Designing a minibinder against a Methylobacteriaceae polynucleotide kinase

A tryptophan on a helix stands out at this site on a Methylobacteriaceae polynucleotide kinase, where most of the surrounding residues lie in loops and many are charged. The binder is an 80-residue miniprotein. All structures and binding outcomes here come from computational prediction, with nothing measured.

Target sequence: MSAPVLFLDIDGVLNSRECWASLRGQRHKIDRAKVALLNEVIAATGCRLVVSSTWRKGIGQGKGGCRHILRDYGLKARFRRDWRTPEFSTDDPAAPVRGTEIADWLSRNGSPSYAIVDDDGDMLPEQMPRFVQTSFEHGLTREHADRLIALLARTAPTPSTTTARGDGT

Starting binder: MIDYRVFPAAPDDPNDLAALSPEARRALLERVRRIAALPPEPQWRALRGRFVAPDGTVYDFEVKQDPEGNIRVKVYIYRA

Co-folded model of the target and the binder:
Amino acid sequence: MSAPVLFLDIDGVLNSRECWASLRGQRHKIDRAKVALLNEVIAATGCRLVVSSTWRKGIGQGKGGCRHILRDYGLKARFRRDWRTPEFSTDDPAAPVRGTEIADWLSRNGSPSYAIVDDDGDMLPEQMPRFVQTSFEHGLTREHADRLIALLARTAPTPSTTTARGDGT
Amino acid sequence: MIDYRVFPAAPDDPNDLAALSPEARRALLERVRRIAALPPEPQWRALRGRFVAPDGTVYDFEVKQDPEGNIRVKVYIYRA
């Protein structure tokens, strides 16, 4: 079984309006306390990251893109080889774009077990049970992290089933 | 309600469009107007776009409408 995947937004997750002024003077608006909380989720679940944030576009970010920036701010994670969702543009506002981008990534990458953390709710209906919505006001909190751990954790297996090592977690 | 967030921006002023060139602002507001004219729906709506200024500055737009009709606008500015 492949490791579970966390689709990671950045603005409104690893930063927030609440902490914005205290991050003044930092080259990048990333709250190290929120990164530490995300590291707890990763350590508890073994999840791999896929970036769904606008930060994934790489404009002006240098070699390594947003991944090296996150590591400079304390992230301790492995990313999937295909580490970012595709970038879709549309002049037709008929559908949730973020959720569509995530679904495309899943379809091309073996549909692993996953969770989503984002402050915006433009997810597909089938993604909603896997979605932990933050707010831009507070960003990632302990409560959100606990929900992510629960979503990304394997259900305790029944003894001796063939699904004991995997089962679609 | 329309909430603007511009990155990078002055602290505590997420609705400051002054950082955008007049052309970038016009391109953004055209998208805001189009999505704001639509009736809200249970699923969020989103528009994405990019404006590249003559000096190479890139403006990435994200404009979303939630099910209550609120508009969230994020602009990312990448200077050459």
């Amino acid at each position: 079984m492949s490791a579970p995947v966390l689709f990671l937004d950045i603005d409104g997750v690893l930063n927030s309006r609440e902490c914005w002024a205290s991050l003044r003077g930092q080259r990048h608006k990333i709250d190290r306390a929120k990164v530490a909380l995300l590291n707890e989720v990763i350590a508890a679940t073994g999840c791999r990251l896929v970036v769904s944030s606008t930060w994934r576009k790489g404009i002006g970010q240098g070699k390594g893109g947003c991944r090296h920036i996150l590591r400079d701010y304390g992230l301790k994670a492995r990313f999937r080889r295909d580490w970012r969702t595709p970038e879709f543009s549309t002049d037709d506002p008929a559908a949730p774009v973020r959720g569509t981008e995530i679904a495309d990534w899943l379809s091309r990458n073996g549909s692993p077990s996953y969770a989503i953390v984002d402050d915006d709710g433009d997810m597909l209906p089938e993604q909603m049970p896997r979605f932990v919505q933050t707010s831009f006001e507070h960003g990632l909190t302990r409560e959100h992290a606990d929900r992510l751990i629960a979503l990304l954790a394997r259900t305790a297996p029944t003894p001796s089933t063939t699904t004991a090592r995997g089962d679609g977690t | 309600m329309i909430d603007y967030r511009v990155f990078p921006a002055a602290p505590d002023d997420p609705n400051d469009l002054a950082a955008l060139s007049p052309e970038a602002r016009r391109a953004l507001l055209e998208r805001v107007r189009r999505i704001a004219a639509l009736p809200p729906e249970p699923q969020w709506r989103a528009l994405r776009g990019r404006f590249v200024a003559p000096d190479g500055t890139v403006y990435d737009f994200e404009v979303k409408q939630d099910p209550e009709g609120n508009i969230r606008v994020k602009v990312y500015i990448y200077r050459a």

Each variant is made from, and compared with, the parent sequence, meaning the best design up to that point.

1. Q: What does p.Trp44Ser do in a binder loop? A: It is predicted to weaken binding. The tryptophan lies across the target's Asp120, Gly121 and Asp122, whereas serine reaches only Asp122. A small side chain probably leaves too much of this loop uncovered, and the starting design remains the parent sequence.

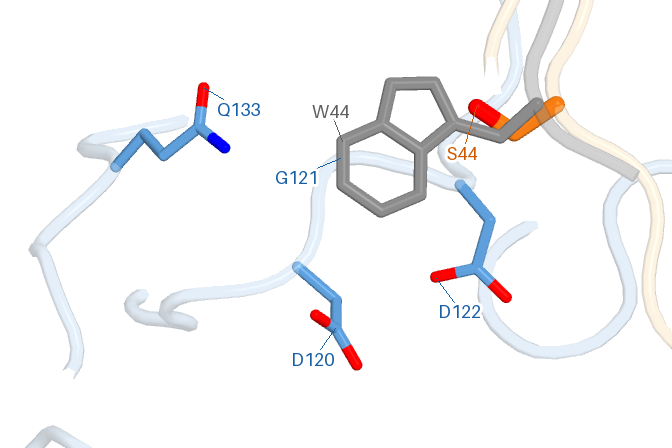
Binder edit p.Trp44Ser near target Asp120, Gly121 and Asp122, with the old side chain gray, the new one orange and target residues blue. Only one of the repeated predictions is pictured each time, with dashes for its possible hydrogen bonds; only those that persist from model to model count as bonds in the text.

2. Q: How does the neighboring position take p.Gln43Arg? A: Predicted binding is essentially unchanged. Glutamine rests against the target's Pro96, while arginine only grazes its Ala95. Binder Trp44 gains a hydrogen bond to the backbone of target Gly121, perhaps offsetting the loss. The edit is not kept.

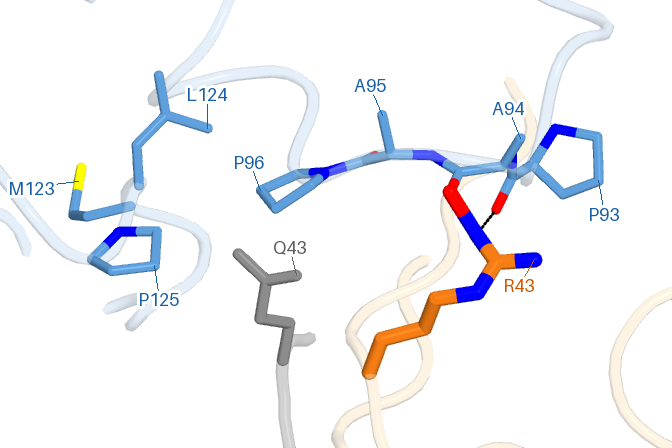
Binder edit p.Gln43Arg beside target Ala95, Pro96 and Pro125.

3. Q: What comes of p.Leu20Ile + p.Arg48Glu, in a loop and the second strand? A: The pair is predicted to strengthen binding and enters the parent sequence. Binder position 20 has no lasting target contact either way. Arg48 pairs with the target's Glu101 but sits near its positive Arg56 and Arg98. Glu48 instead forms a salt bridge with target Lys57 and a backbone hydrogen bond with Thr90, though it approaches the acidic Glu101 and Asp122. The charge reversal is a plausible cause, but this variant cannot separate the edits.

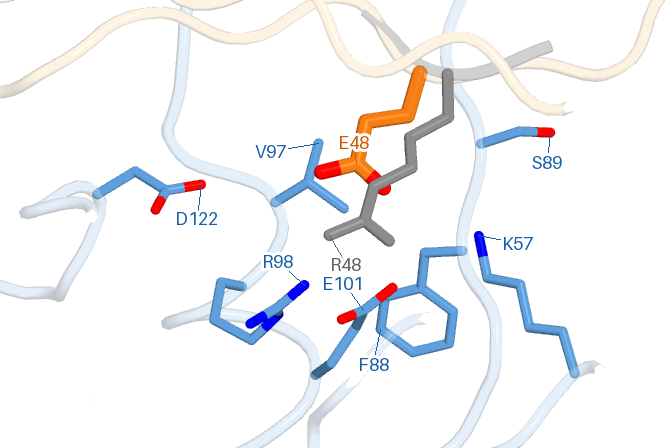
Binder edit p.Arg48Glu among target Lys57, Val97, Arg98 and Glu101.

4. Q: What follows from p.Trp44Gln? A: Binding is predicted to weaken sharply, so Trp44 stays. Glutamine touches the target's Gly121 and Asp122 but misses Asp120, and binder Glu48 loses hold of target Thr90 and Val97. Taken with the serine result, this suggests that the broad ring helps seat the adjoining strand.

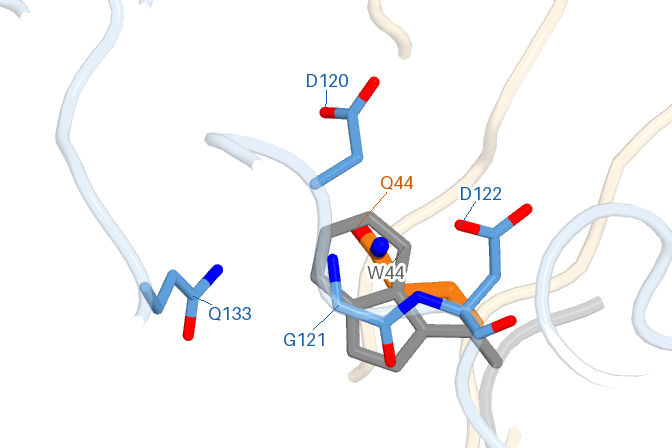
Binder edit p.Trp44Gln against target Asp120, Gly121 and Asp122.

5. Q: How does p.Gly49Val affect the second strand? A: The model predicts stronger binding, and Val49 is carried forward. Glycine hardly reaches the target's Ser89, whereas valine presses against its Asp91. Arg31 and Arg34 in the binder's helix gain salt bridges to that aspartate, and binder Arg45 bonds to the backbone of target Pro93. Valine suits strands and may steady this one against the target loop.

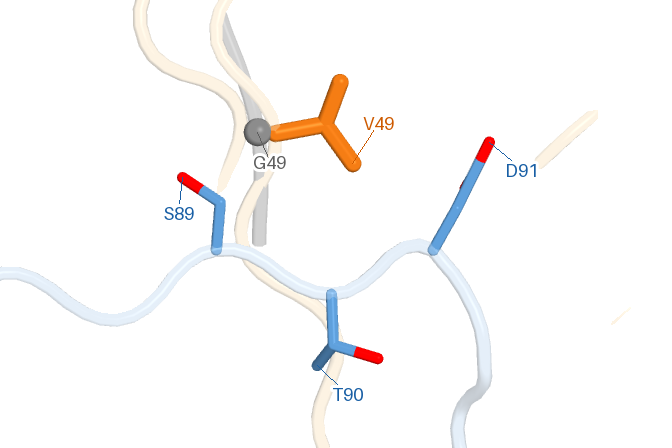
Binder edit p.Gly49Val beside target Ser89, Thr90 and Asp91.

6. Q: What is the effect of p.Gln43Glu? A: This edit is predicted to weaken binding and is dropped. Glutamine now touches the target's Pro96 and Pro125, but glutamate makes no stable contact, and binder Arg45 loses its bond to target Pro93. Since arginine was tolerated here, the trouble may be negative charge near an acidic part of the target.

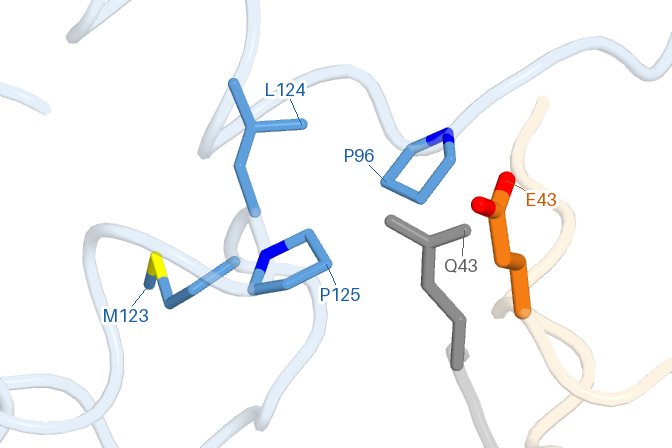
Binder edit p.Gln43Glu near target Pro96 and Pro125.

7. Q: What happens with p.Phe7Arg in the first strand? A: Predicted binding holds about level, and Phe7 is retained. Phenylalanine sits against the target's Asp11 and Trp20. Arginine forms a salt bridge with that aspartate and leans on target Trp55, apparently exchanging aromatic packing for a charge pair of similar worth.

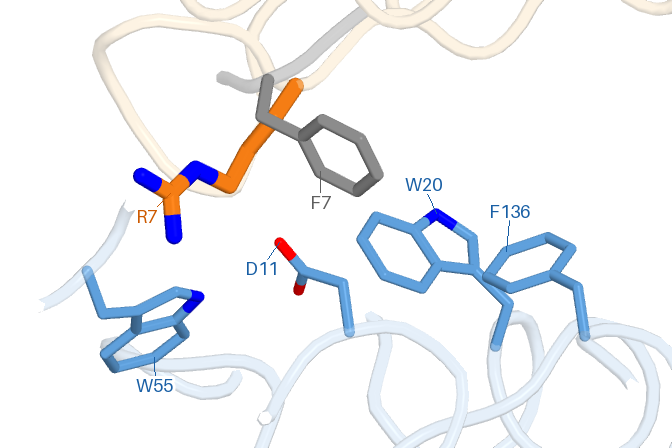
Binder edit p.Phe7Arg among target Asp11, Trp20 and Trp55.

8. Q: What does the loop edit p.Asn15Glu bring? A: It is predicted to strengthen binding and joins the parent sequence. Asparagine only brushes the target's Arg17, while glutamate lies against its Trp20 and hydrogen-bonds to it. The longer side chain is a natural acceptor for the ring's NH group, which may outweigh the loss of binder Glu62's salt bridge to target Arg98.

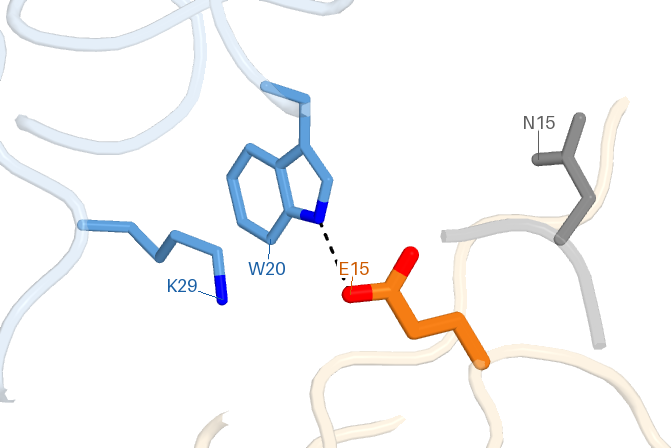
Binder edit p.Asn15Glu near target Trp20 and Lys29, with the old binder overlaid on the new pose.

9. Q: How does p.Leu47Lys + p.Lys64Arg fare, in the second and third strands? A: A large weakening of binding is predicted, and neither edit is kept. Leu47 nestles against the target's Asp91 and Pro93, but lysine finds no regular partner, and binder Arg31 loses its salt bridge to Asp91. Arg64 preserves the bridges to target Asp120 and Asp122. Suspicion therefore falls on losing the leucine, though the edits are not tested apart.

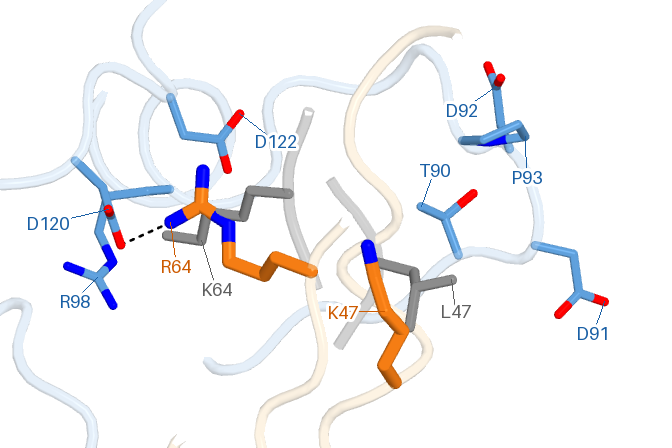
Binder edits p.Leu47Lys + p.Lys64Arg with target Asp91, Pro93, Asp120 and Asp122.

10. Q: And what of p.Leu47Phe? A: It is predicted to weaken binding, leaving Leu47 in place. Phenylalanine still contacts the target's Asp91 and Pro93, but neighboring binder Ala46 loses its backbone hydrogen bond to target Ala95 and its contact with Asp122. The bulkier ring may displace the strand, suggesting that shape matters here as well as hydrophobicity.

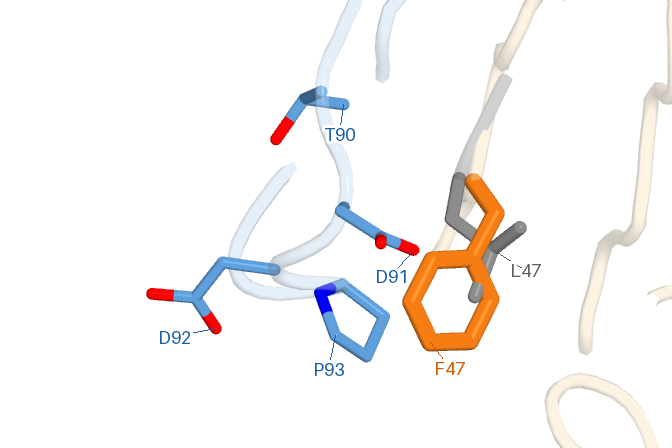
Binder edit p.Leu47Phe against target Asp91 and Pro93.

11. Q: What does p.Glu48Lys change? A: Predicted binding weakens, so Glu48 stays. Both residues bond through the backbone to the target's Thr90 and touch its Val97. Lysine gains a salt bridge with target Glu101 but, like the original arginine, lies near Arg56 and Arg98. Repulsion from those arginines seems to outweigh the bridge, supporting the earlier case for an acid here.

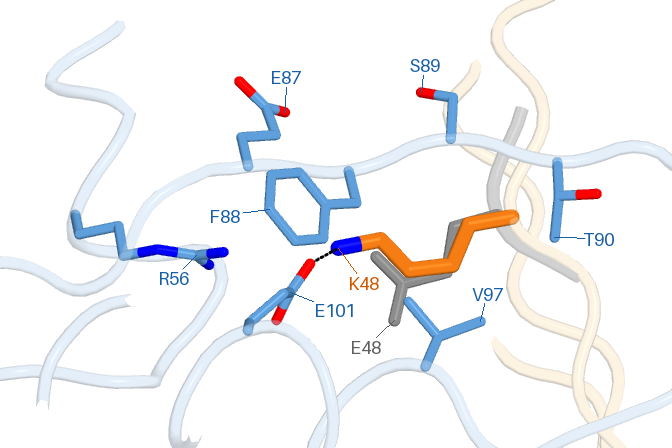
Binder edit p.Glu48Lys among target Arg56, Thr90, Val97 and Glu101.

12. Q: How does a binder loop respond to p.Pro11Glu? A: Weaker binding is predicted, and the edit is discarded. Proline takes part in a backbone hydrogen bond with the target's Lys29, whereas glutamate merely skims its Arg27. Binder Glu15 also parts from target Trp20, so proline's rigidity probably helps hold the loop in position.

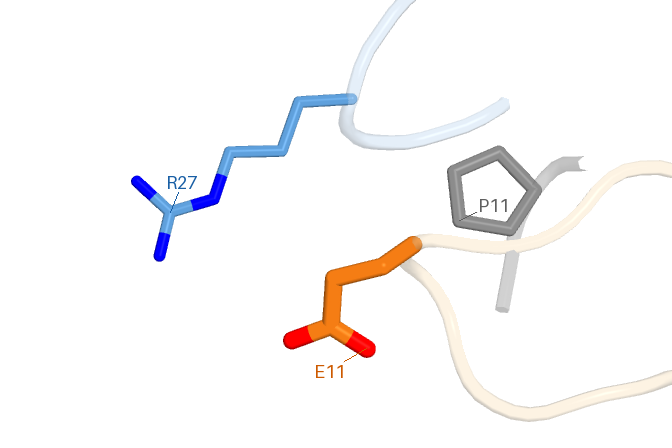
Binder edit p.Pro11Glu near target Arg27, with the old binder overlaid on the new pose.

13. Q: What results from p.Lys74Glu in the fourth strand? A: There is no appreciable change in predicted binding, and Lys74 remains. Its salt bridges to the target's Asp119 and Asp120 give way to an acid facing acids. Binder Glu62 regains its bridge to target Arg98, but the contacts do not fully explain this tolerance.

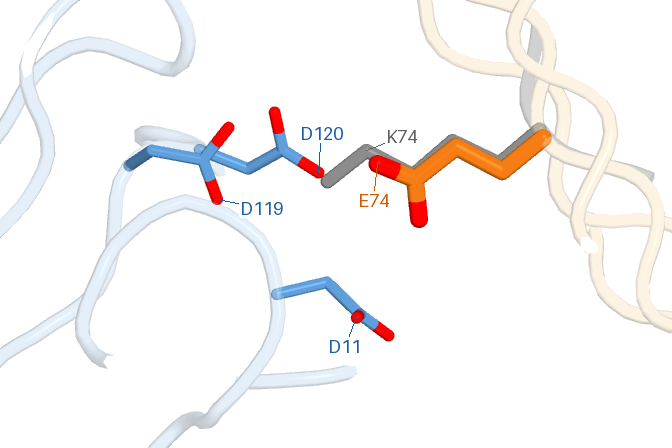
Binder edit p.Lys74Glu near target Asp119 and Asp120.

14. Q: Where does p.Phe7His lead? A: Predicted binding stays much the same, as does the parent sequence. Phenylalanine here touches the target's Asp11, Trp20 and Phe136, while histidine keeps only Asp11. As with arginine, the aromatic contacts appear replaceable.

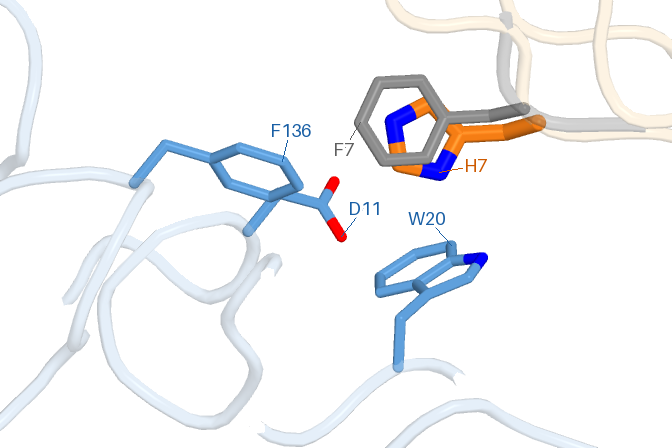
Binder edit p.Phe7His among target Asp11, Trp20 and Phe136.

15. Q: What does p.Arg31Glu + p.Leu47Glu do to the helix and second strand? A: Together they are predicted to weaken binding greatly, and both are rejected. Glu31 loses arginine's salt bridge to the target's Asp91, and Glu47 gives up leucine's packing on Asp91 and Pro93, scarcely reaching Thr90. Binder Arg34 also releases Asp91. Added acids probably suit this acidic loop poorly, though each edit's share is unknown.

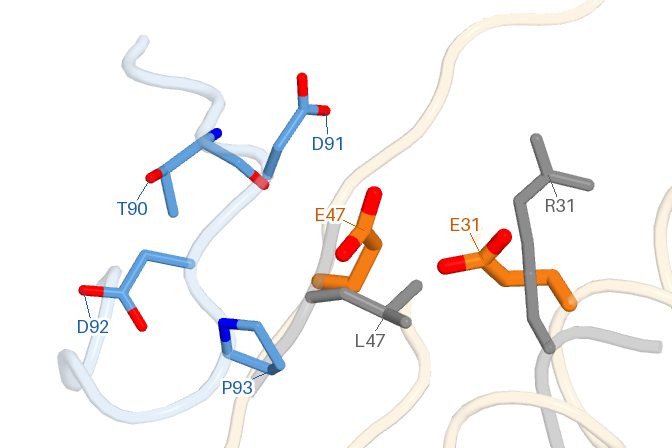
Binder edits p.Arg31Glu + p.Leu47Glu around target Asp91, Asp92 and Pro93.

16. Q: What is the outcome of p.Arg5Glu + p.Val49Ala, in the first and second strands? A: The combination is predicted to weaken binding and is set aside. Glu5 turns a like-charge encounter with the target's Arg17 into a salt bridge and still touches its Phe136. Ala49, however, nearly loses contact with target Asp91. Given valine's earlier advantage over glycine, the smaller side chain is the likelier cause, although it is not isolated.

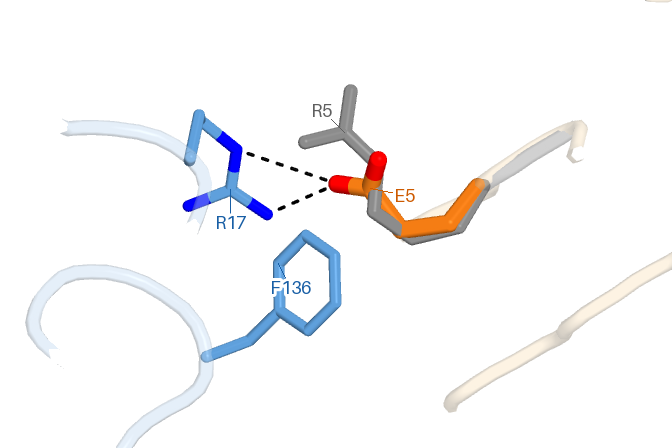
Binder edit p.Arg5Glu beside target Arg17 and Phe136.

17. Q: How does p.Phe7Ile + p.Lys64Leu turn out? A: Binding weakens in the prediction, so neither is adopted. Ile7 keeps contact with the target's Asp11 but not Trp20 or Phe136. Leu64 still lies against target Asp120 and Asp122 but cannot form lysine's salt bridges. Histidine shed the same aromatic contacts without evident cost, which points tentatively to the missing charge at binder position 64.

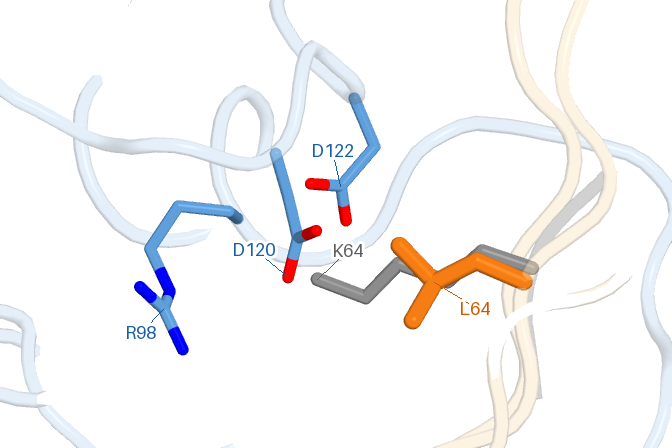
Binder edit p.Lys64Leu near target Arg98, Asp120 and Asp122.

18. Q: What happens with p.Arg31Leu + p.Gln43Gly? A: These edits are predicted to weaken binding and are not carried forward. Leu31 only glances off the target's Asp91, which arginine bridged, and Gly43 leaves its Pro96 and Pro125. Binder Arg45 and Ala46 also lose hydrogen bonds to the target backbone. Either edit, or both, could loosen the hold on this loop.

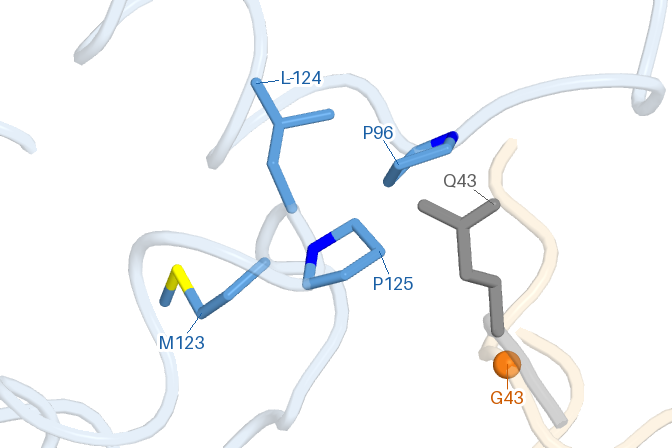
Binder edit p.Gln43Gly near target Pro96 and Pro125.

The best design overall is variant 8, carrying p.Asn15Glu + p.Leu20Ile + p.Arg48Glu + p.Gly49Val. It is predicted to bind far more strongly than the start, with a confidently modelled interface.

Final binder: MIDYRVFPAAPDDPEDLAAISPEARRALLERVRRIAALPPEPQWRALEVRFVAPDGTVYDFEVKQDPEGNIRVKVYIYRA

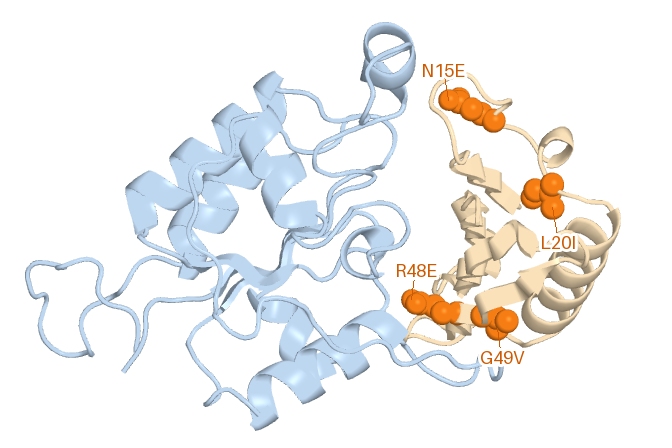
The whole final complex, with the target pale blue, the binder pale orange and side chains that differ from the start as orange spheres.

The predictions favor a binder whose second strand follows the target's loop from Thr90 to Val97, secured by backbone hydrogen bonds. On the binder, that calls for a medium hydrophobic leucine at 47, an acid at 48 and a branched valine at 49, with Arg31 and Arg34 meeting target Asp91. The target's acidic stretch from Asp120 to Asp122 appears to want a broad aromatic at binder position 44 and probably a positive charge at 64. Target Trp20 is best served by a hydrogen-bond acceptor, binder Glu15, in a loop that retains Pro11. Binder positions 7 and 74 are more forgiving.

In the binder, the predictions argue against shrinking Trp44, putting an acid at 43, restoring positive charge at 48 or placing a ring at 47. Less certainly, because the evidence comes from paired edits, they also discourage a charge at 47 and the loss of Arg31.